# A minibinder against a histidine among arginines on a HicA toxin

A histidine sits near the end of an arginine-rich helix in our target, a HicA-family addiction module toxin from Thioalkalivibrio. Beside it lie a short loop and a second helix carrying glutamates. The starting binder is a helical protein of 91 residues.

Target sequence: MGFGANKRQVSHREFTRVLRHLGFEVNKKQGKGAHEKWVHPEFRGAKRVVLVSEHNQPFAKGILRAMIDQTGLKPQEFYRCLDDPKRAMEILER

Starting binder: MSREERARNARLAVRRAVRIYRRRGPAGLAAERRRLRTARRNAREALREVSDPNSPEGGDPRFVAEARADLEFYEFRVRVLERIERALAAQ

Co-folded model of the target and the binder:
């Protein structure tokens, strides 16, 4: 039943590309530490902050799930956006 | 991008703008314009980064093409929304 979460590995580039298409913006600081902060001022009714690991590729499934949860997307929604990031907003409005 | 794909993208952009306007009026469209301009800025930065041979993904033709397409997409969406806003302001 819930096989969607085991579909494929997700790289930093792929994950952040989805975030960019949804309108998240990275807070580019010194670039030190293990995490970048991606912020959307109002996504699905709330300010969203996603902490994205800079140095782990591909993401471990537990880490990936936590980052997806921080976006406010369900896992299935995230993977649909991943398949076609240019249409992410359209996909989510269905 | 094919002509058909561009036309579909335009229709979707217009439908989204109409939905936003009906719910939140001109302020909603202004917020959407800001979102699209942010995404365009993000796409420009992504293209610069992936085109830089000193970056982790530097020079890979697949990623350069992908980033360029993303930038073109948002450039188009910004133009469409701004045209809609101008048309509404002329009423």
């Amino acid at each position: 039943m819930g096989f969607g979460a085991n579909k494929r590995q997700v790289s930093h580039r792929e994950f952040t590309r989805v975030l960019r298409h949804l309108g998240f913006e990275v807070n580019k600081k010194q670039g030190k530490g293990a995490h970048e902060k991606w912020v959307h001022p109002e996504f699905r009714g709330a300010k969203r902050v996603v902490l994205v690991s800079e140095h782990n590729q591909p993401f471990a499934k537990g880490i990936l799930r936590a980052m997806i949860d921080q976006t406010g997307l369900k896992p299935q929604e995230f993977y649909r956006c991943l398949d076609d990031p240019k249409r992410a907003m359209e996909i989510l409005e269905r | 991008m094919s002509r058909e794909e561009r036309a579909r993208n335009a229709r979707l952009a217009v439908r989204r703008a109409v939905r936003i306007y009906r719910r939140r009026g001109p302020a909603g469209l202004a917020a959407e314009r800001r979102r699209l301009r942010t995404a365009r800025r993000n796409a420009r930065e992504a293209l610069r980064e992936v085109s830089d041979p000193n970056s982790p993904e530097g020079g890979d033709p697949r990623f350069v093409a992908e980033a360029r397409a993303d930038l073109e997409f948002y450039e188009f969406r910004v133009r469409v929304l701004e045209r809609i806003e101008r048309a509404l302001a002329a009423q």

All structures and outcomes here are computed predictions, with no experimental check. Each trial makes one or two swaps in the template, the best binder so far, and is compared with it.

The binder's first helix starts out facing the target's Arg87 and Glu93. Its second crosses the target's Arg20 and the loop around Phe24, and its third runs past the target's Arg13, Arg17 and His21.

## Trial 1: tryptophan in place of Phe63

With tryptophan in place of Phe63, predicted binding holds steady. Both rings rest against the target's Arg13 from the third helix, so the larger one seems to add little. The binder's Asn42 gains a hydrogen bond to the backbone of the target's Arg20, but the template stays as it is.

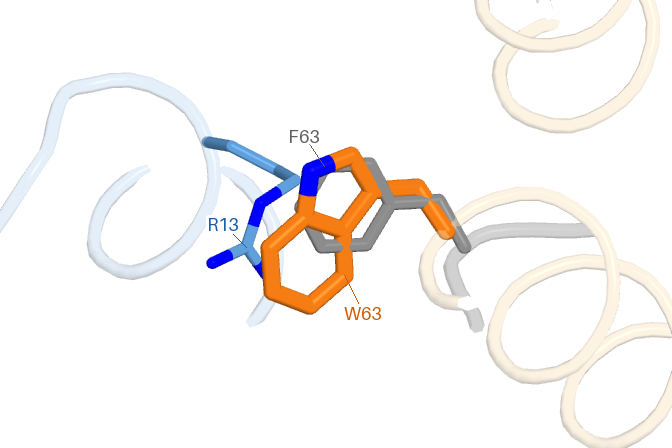
Tryptophan in place of Phe63 beside the target's Arg13, with the old side chain gray, the new one orange and target residues blue. Each close-up shows one of several predicted models, with close polar atoms joined by dashes; only those that persist from model to model count as bonds in the text.

## Trial 2: glutamine in place of Asn42, proline in place of Glu66

For glutamine in place of Asn42 and proline in place of Glu66, the model gives badly impaired binding. No reliable pose remains. In the template, Asn42 hydrogen-bonds to the backbone of the target's Phe24, and Glu66 forms salt bridges with the target's Arg13 and Arg17. Proline removes that charge and may distort the third helix, though either swap could contribute.

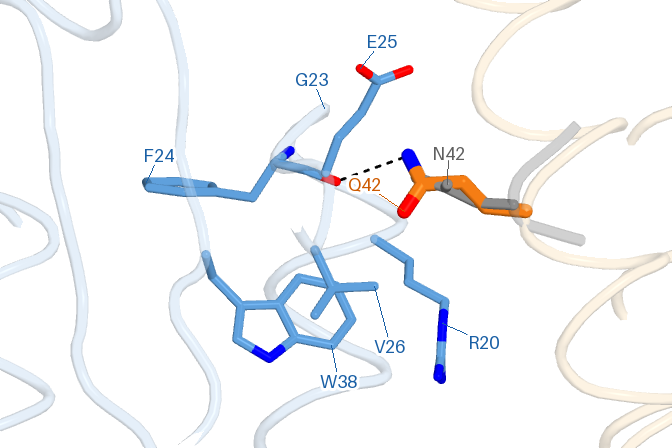
Glutamine in place of Asn42, near the target's Arg20, Phe24 and Glu25.

## Trial 3: glutamine in place of Glu66

The binder with glutamine in place of Glu66 is predicted to fall far short of the template. Its placement becomes uncertain too. Glutamine keeps nearly the same shape and suits a helix, so the likely loss is the negative charge that pairs with the target's Arg13 and Arg17.

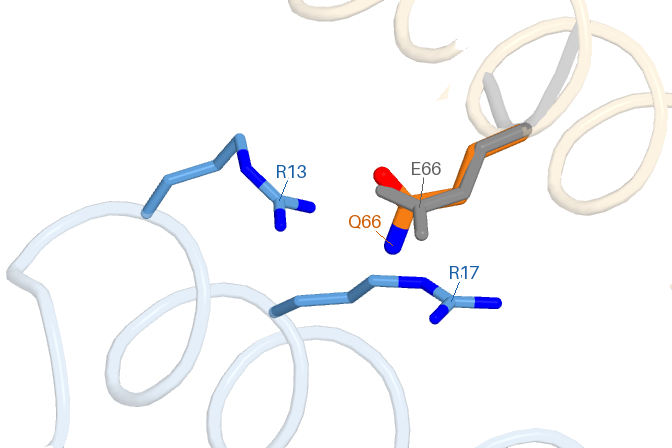
Glutamine in place of Glu66, laid onto the template's pose by the target's Arg13 and Arg17.

## Trial 4: isoleucine in place of Ala39, leucine in place of Glu66

With isoleucine in place of Ala39 and leucine in place of Glu66, predicted binding drops. The binder docks differently. Ala39 only grazes the target's Arg20, whereas Ile39 meets its His55. Leu66 leaves the arginines for the target's His35, Leu51, Ile63 and Met67, a greasier patch that apparently does not make up for the original interface.

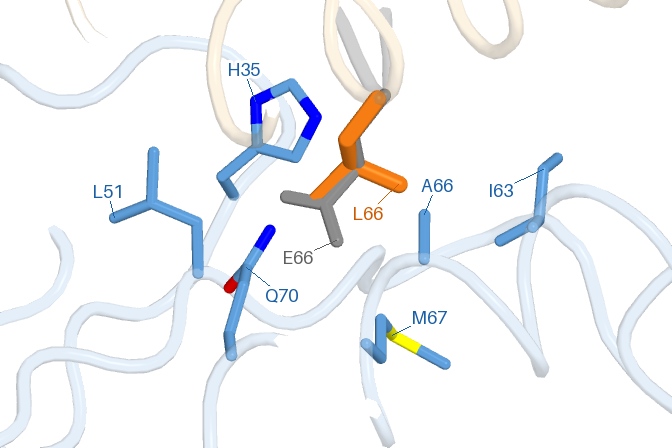
Leucine in place of Glu66, with the old binder laid onto the new pose near the target's His35, Leu51, Ile63 and Met67.

## Trial 5: phenylalanine in place of Asn42, glutamine in place of Glu66

The model reports much poorer binding for phenylalanine in place of Asn42 with glutamine in place of Glu66. It finds no convincing pose. A phenyl ring cannot make asparagine's hydrogen bond to the target backbone, but Gln66 is already damaging alone, so we learn only that Phe42 does not rescue it.

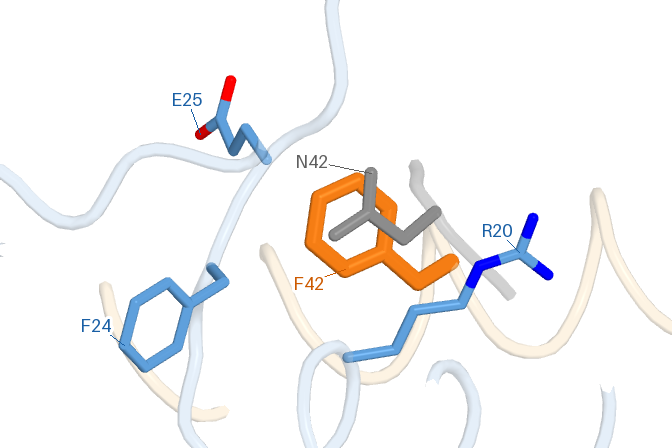
Phenylalanine in place of Asn42, near the target's Arg20, Phe24 and Glu25.

## Trial 6: serine in place of Phe73, asparagine in place of Tyr74

A binder carrying serine in place of Phe73 and asparagine in place of Tyr74 trails the template badly in the prediction. The docking is unresolved. In the template, Phe73 lies against the target's Lys86, while Tyr74 leans on the target's His21 and hydrogen-bonds to both its side chain and backbone. The shorter replacements probably cannot cover that surface.

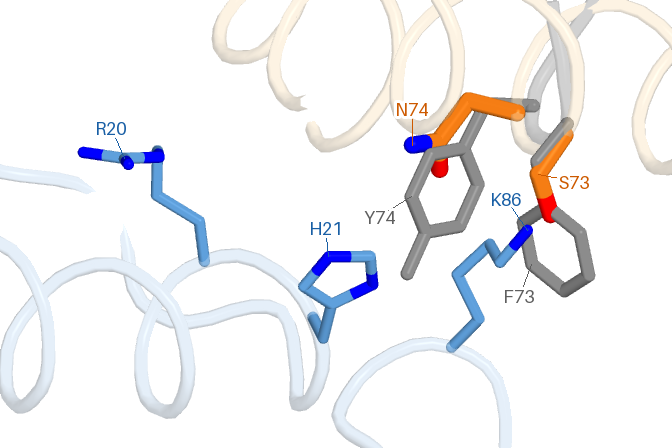
Serine in place of Phe73 and asparagine in place of Tyr74, laid onto the template's pose near the target's His21 and Lys86.

## Trial 7: tyrosines in place of Glu5 and Arg8

With tyrosines in place of Glu5 and Arg8, modelled binding falls steeply. There is no dependable pose, and the old contacts do not explain why: on the first helix, Glu5 has no steady partner and Arg8 merely sits near the like charge of the target's Arg87.

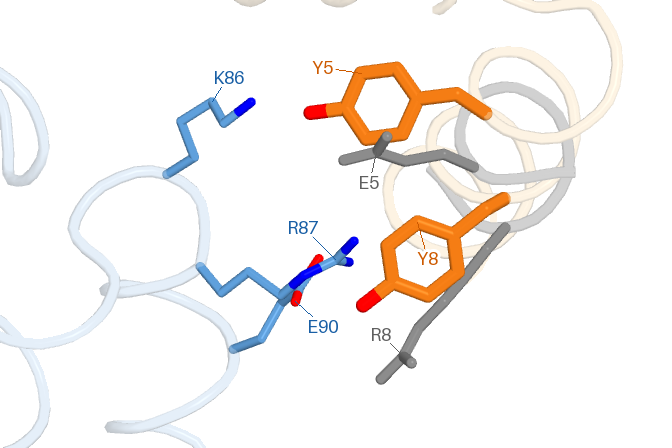
Tyrosines in place of Glu5 and Arg8, laid onto the template's pose near the target's Lys86, Arg87 and Glu90.

## Trial 8: tryptophan in place of Glu66

For tryptophan in place of Glu66, the computed result is severely weakened binding. The binder again lacks a settled position. An indole can stack on arginine, but here that seems no substitute for salt bridges to the target's Arg13 and Arg17.

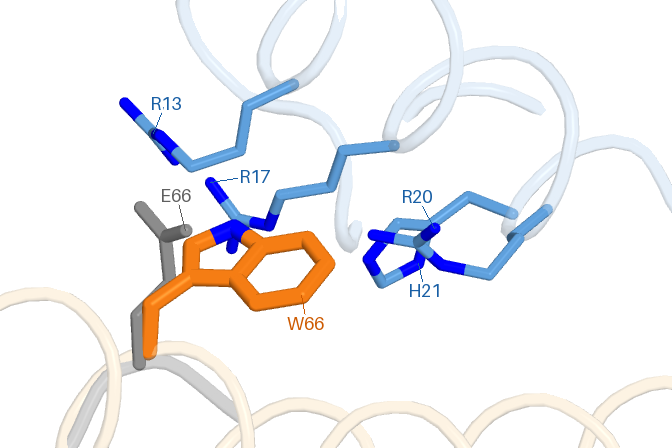
Tryptophan in place of Glu66, laid onto the template's pose by the target's Arg13, Arg17, Arg20 and His21.

## Trial 9: lysine in place of Leu12, threonine in place of Tyr74

The binder with lysine in place of Leu12 and threonine in place of Tyr74 is expected to bind far less well than the template. Its pose cannot be trusted. Leu12 only brushes the target's Arg87 and Glu90, so I suspect the loss of Tyr74's reach to the target's His21, although neither swap is isolated.

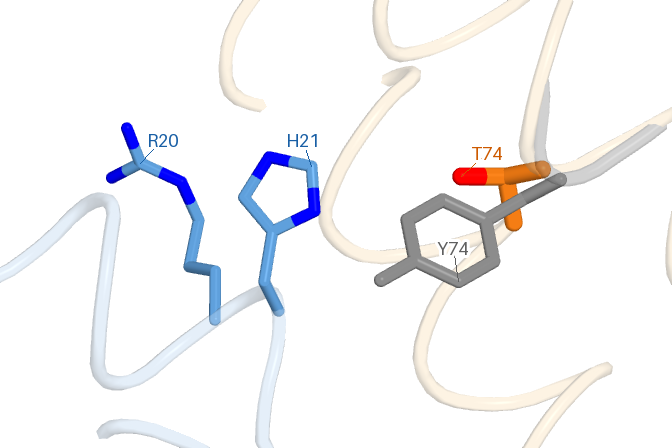
Threonine in place of Tyr74, laid onto the template's pose near the target's Arg20 and His21.

## Trial 10: arginine in place of Leu12, aspartate in place of Phe63

With arginine in place of Leu12 and aspartate in place of Phe63, predicted binding rises. Asp63 keeps the ring's contact with the target's Arg13 and adds a salt bridge and a hydrogen bond from its own backbone. Arg12 packs more closely than leucine on the target's Arg87, despite their like charge.

Elsewhere, the binder's Arg8 leaves that arginine, and its Glu57 leaves the target's Arg13. Its Asn42 gains a bond to the target's Arg20 backbone, while its Tyr74 loses one to the His21 backbone. The new salt bridge is the easiest explanation, but the credit belongs to the pair, and both swaps enter the template.

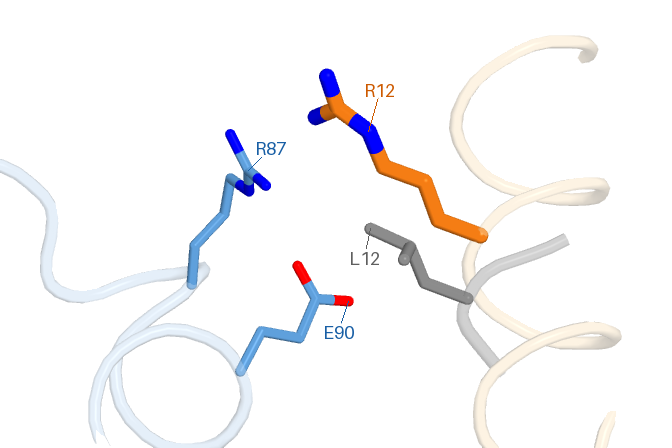
Arginine in place of Leu12, near the target's Arg87 and Glu90.

## Trial 11: asparagines in place of Arg12 and Glu57

The model returns sharply impaired binding for asparagines in place of Arg12 and Glu57. Position 12 loses the target's Arg87, and position 57, in a loop, loses its faint touch on the target's His12. The binder's Arg35 also comes off the target's Leu22, and Asp63 loses its backbone hydrogen bond. These modest changes only partly explain so large a fall.

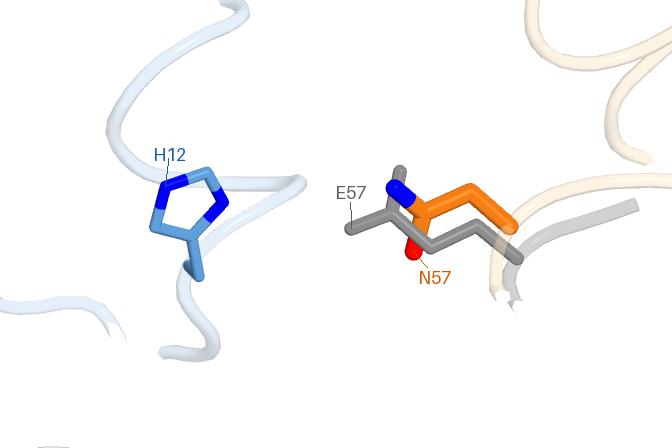
Asparagine in place of Glu57, near the target's His12.

## Trial 12: glycine in place of Asp63, aspartate in place of Phe73

With glycine in place of Asp63 and aspartate in place of Phe73, the binder is predicted to lag far behind the template. Gly63 gives up the salt bridge and hardly reaches the target's Arg13. Asp73 might seem a good match for the target's Lys86, yet it makes only glancing contact where the ring packed. Both swaps plausibly loosen the third helix's hold.

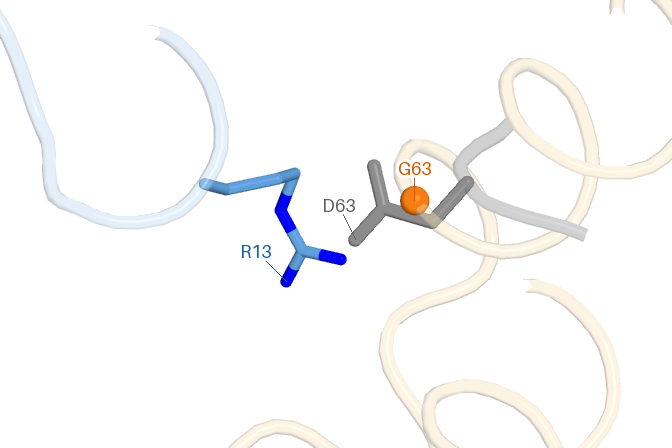
Glycine in place of Asp63, beside the target's Arg13.

## Trial 13: aspartate in place of Ala46

With aspartate in place of Ala46, computed binding strengthens. Alanine simply rests on the target's Arg20 from the second helix. Aspartate keeps that contact and forms salt bridges with both Arg20 and Arg13. This swap comes alone, so the gain is its own, most likely through charge pairing. It joins the template.

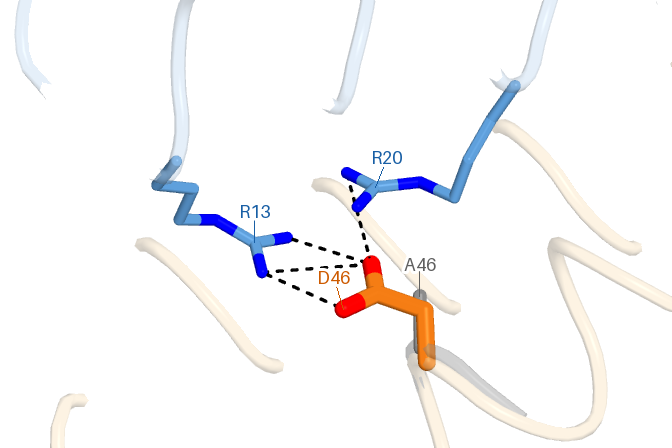
Aspartate in place of Ala46, by the target's Arg13 and Arg20.

## Trial 14: arginine in place of Ala7

For arginine in place of Ala7, the model shows essentially unaltered binding. Neither side chain makes lasting contact with the target from this early position in the first helix. The template keeps alanine.

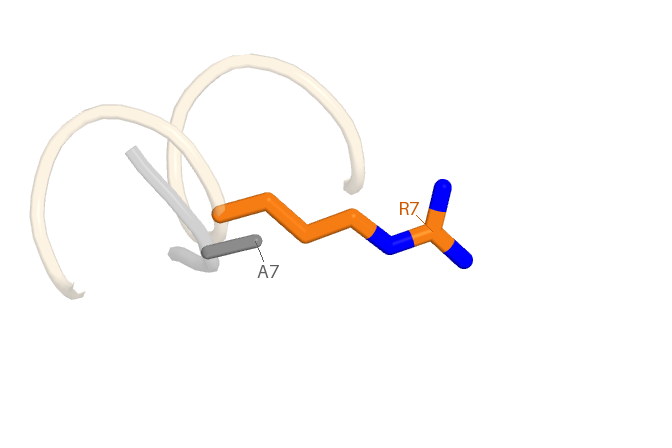
Arginine in place of Ala7, with no target residue close enough to draw.

## Trial 15: asparagine in place of Phe76

The binder with asparagine in place of Phe76 roughly matches the template in predicted binding. Unlike the nearby rings at 73 and 74, this one has no steady target partner, and neither does its replacement. The swap is not kept.

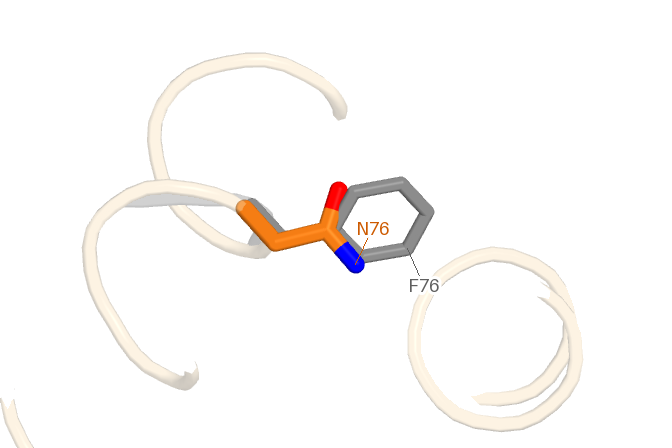
Asparagine in place of Phe76, with no target residue close enough to draw.

## Trial 16: leucines in place of Arg12 and Arg16

With leucines in place of Arg12 and Arg16, modelled binding declines. The pose shifts: Leu12 settles on the target's Met89, Glu90 and Glu93, and Leu16 on its Met89, Leu92 and Glu93. The binder's Arg8 gains a salt bridge to the target's Glu90, but those from positions 16 and 19 to Glu93 disappear, as does Arg35's packing on the target's Met89. The new packing apparently does not repay these losses.

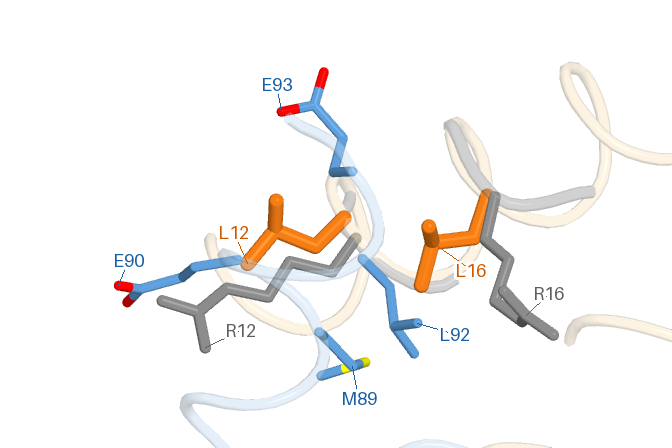
Leucines in place of Arg12 and Arg16, with the old binder laid onto the new pose near the target's Met89, Glu90, Leu92 and Glu93.

## Trial 17: valine in place of Glu32, aspartate in place of Glu57

The prediction for valine in place of Glu32 and aspartate in place of Glu57 is improved binding. The contacts do not account for it. Position 32, on the second helix, has no steady partner before or after. Asp57 loses glutamate's slight contact with the target's His12, and the binder's Arg35 loses a hydrogen bond to the target's His21 backbone. Both swaps are carried forward.

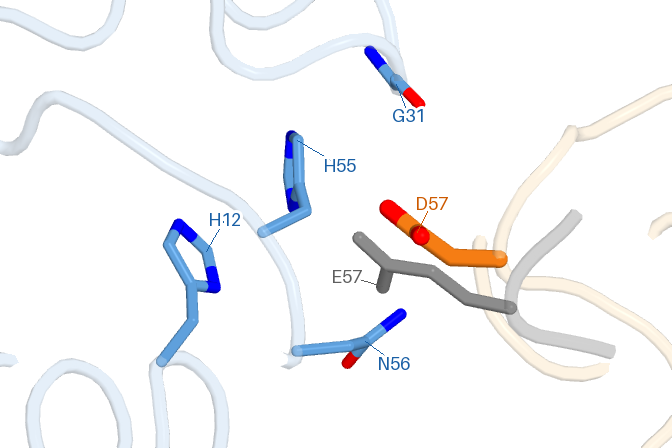
Aspartate in place of Glu57, near the target's His12, Gly31, His55 and Asn56.

## Trial 18: arginine in place of Glu66, tyrosine in place of Phe73

The binder with arginine in place of Glu66 and tyrosine in place of Phe73 is computed to perform far below the template. Tyr73 still lies on the target's Lys86, but Arg66 now puts positive charge beside the target's Arg13 and Arg17. The binder's Arg16 gains a salt bridge to the target's Glu90, while its Arg19 loses the one to Glu93. Given the other swaps at 66, charge reversal is the likely cause.

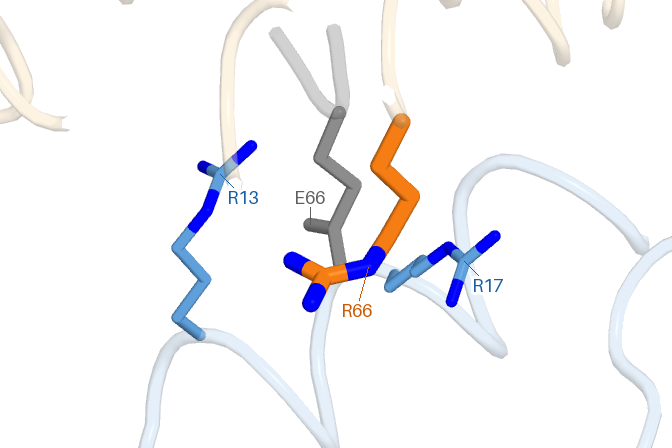
Arginine in place of Glu66, by the target's Arg13 and Arg17.

## Trial 19: glutamate in place of Asp46, isoleucine in place of Asp70

With glutamate in place of Asp46 and isoleucine in place of Asp70, predicted binding drops heavily. No credible pose emerges. Glu46 retains its charge on a longer arm, whereas isoleucine can make neither Asp70's salt bridge to the target's Arg17 nor its hydrogen bond to His21. I suspect position 70, but the extra length at 46 may matter too.

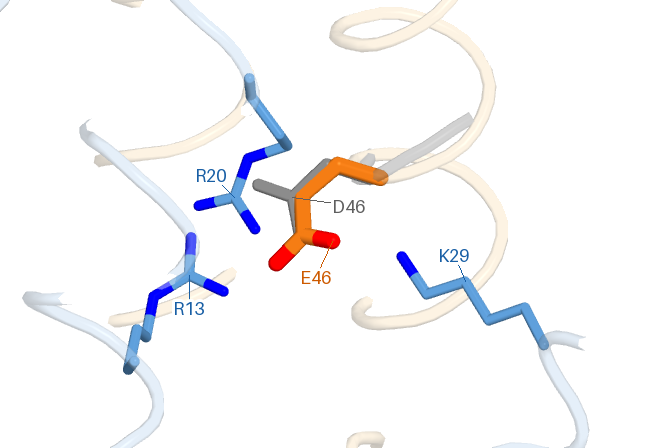
Glutamate in place of Asp46, laid onto the template's pose near the target's Arg13, Arg20 and Lys29.

## The resulting binder

The best design comes from trial 17 and carries Arg12, Val32, Asp46, Asp57 and Asp63. It is predicted to bind far better than the starting binder, with a confidently modelled interface.

Final binder: MSREERARNARRAVRRAVRIYRRRGPAGLAAVRRRLRTARRNAREDLREVSDPNSPDGGDPRDVAEARADLEFYEFRVRVLERIERALAAQ

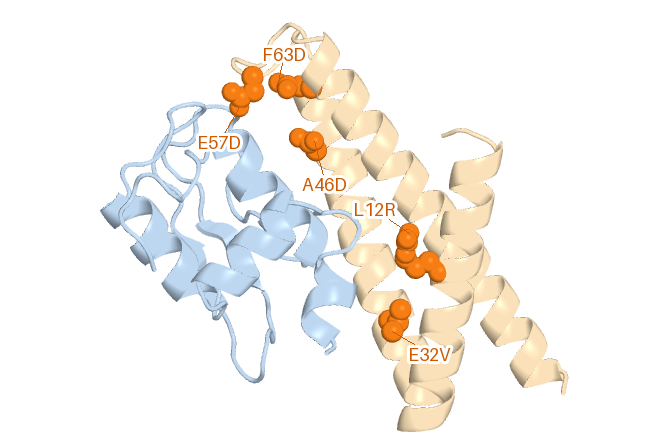
The whole final complex, with the target pale blue, the binder pale orange and the side chains that differ from the start as orange spheres.

## What this target wants

The predictions favor carboxylates at binder positions 46, 63, 66 and 70, facing the target's Arg13, Arg17 and Arg20. Single swaps support Glu66 and Asp46, while the case for Asp63 and Asp70 rests on paired swaps and contacts.

Around that core, the favored design has Tyr74 packing on and hydrogen-bonding to the target's His21, a ring at 73 against the target's Lys86, and Asn42 bonding to the target backbone at Arg20 and Phe24. None of these is tested alone. Binder arginines meet the target's acids: Arg16 and Arg19 at Glu93, Arg41 at Glu25, and Arg77 at Glu90. The binder's Arg12, Val32 and Asp57 arrive in favorable pairs without a clear rationale, and positions 7 and 76 tolerate the swaps tried.

Above all, the predictions argue against neutralizing or reversing the charge at 66. They also discourage, on paired evidence, shrinking the rings at 73 and 74 or trading salt bridges for hydrophobic packing.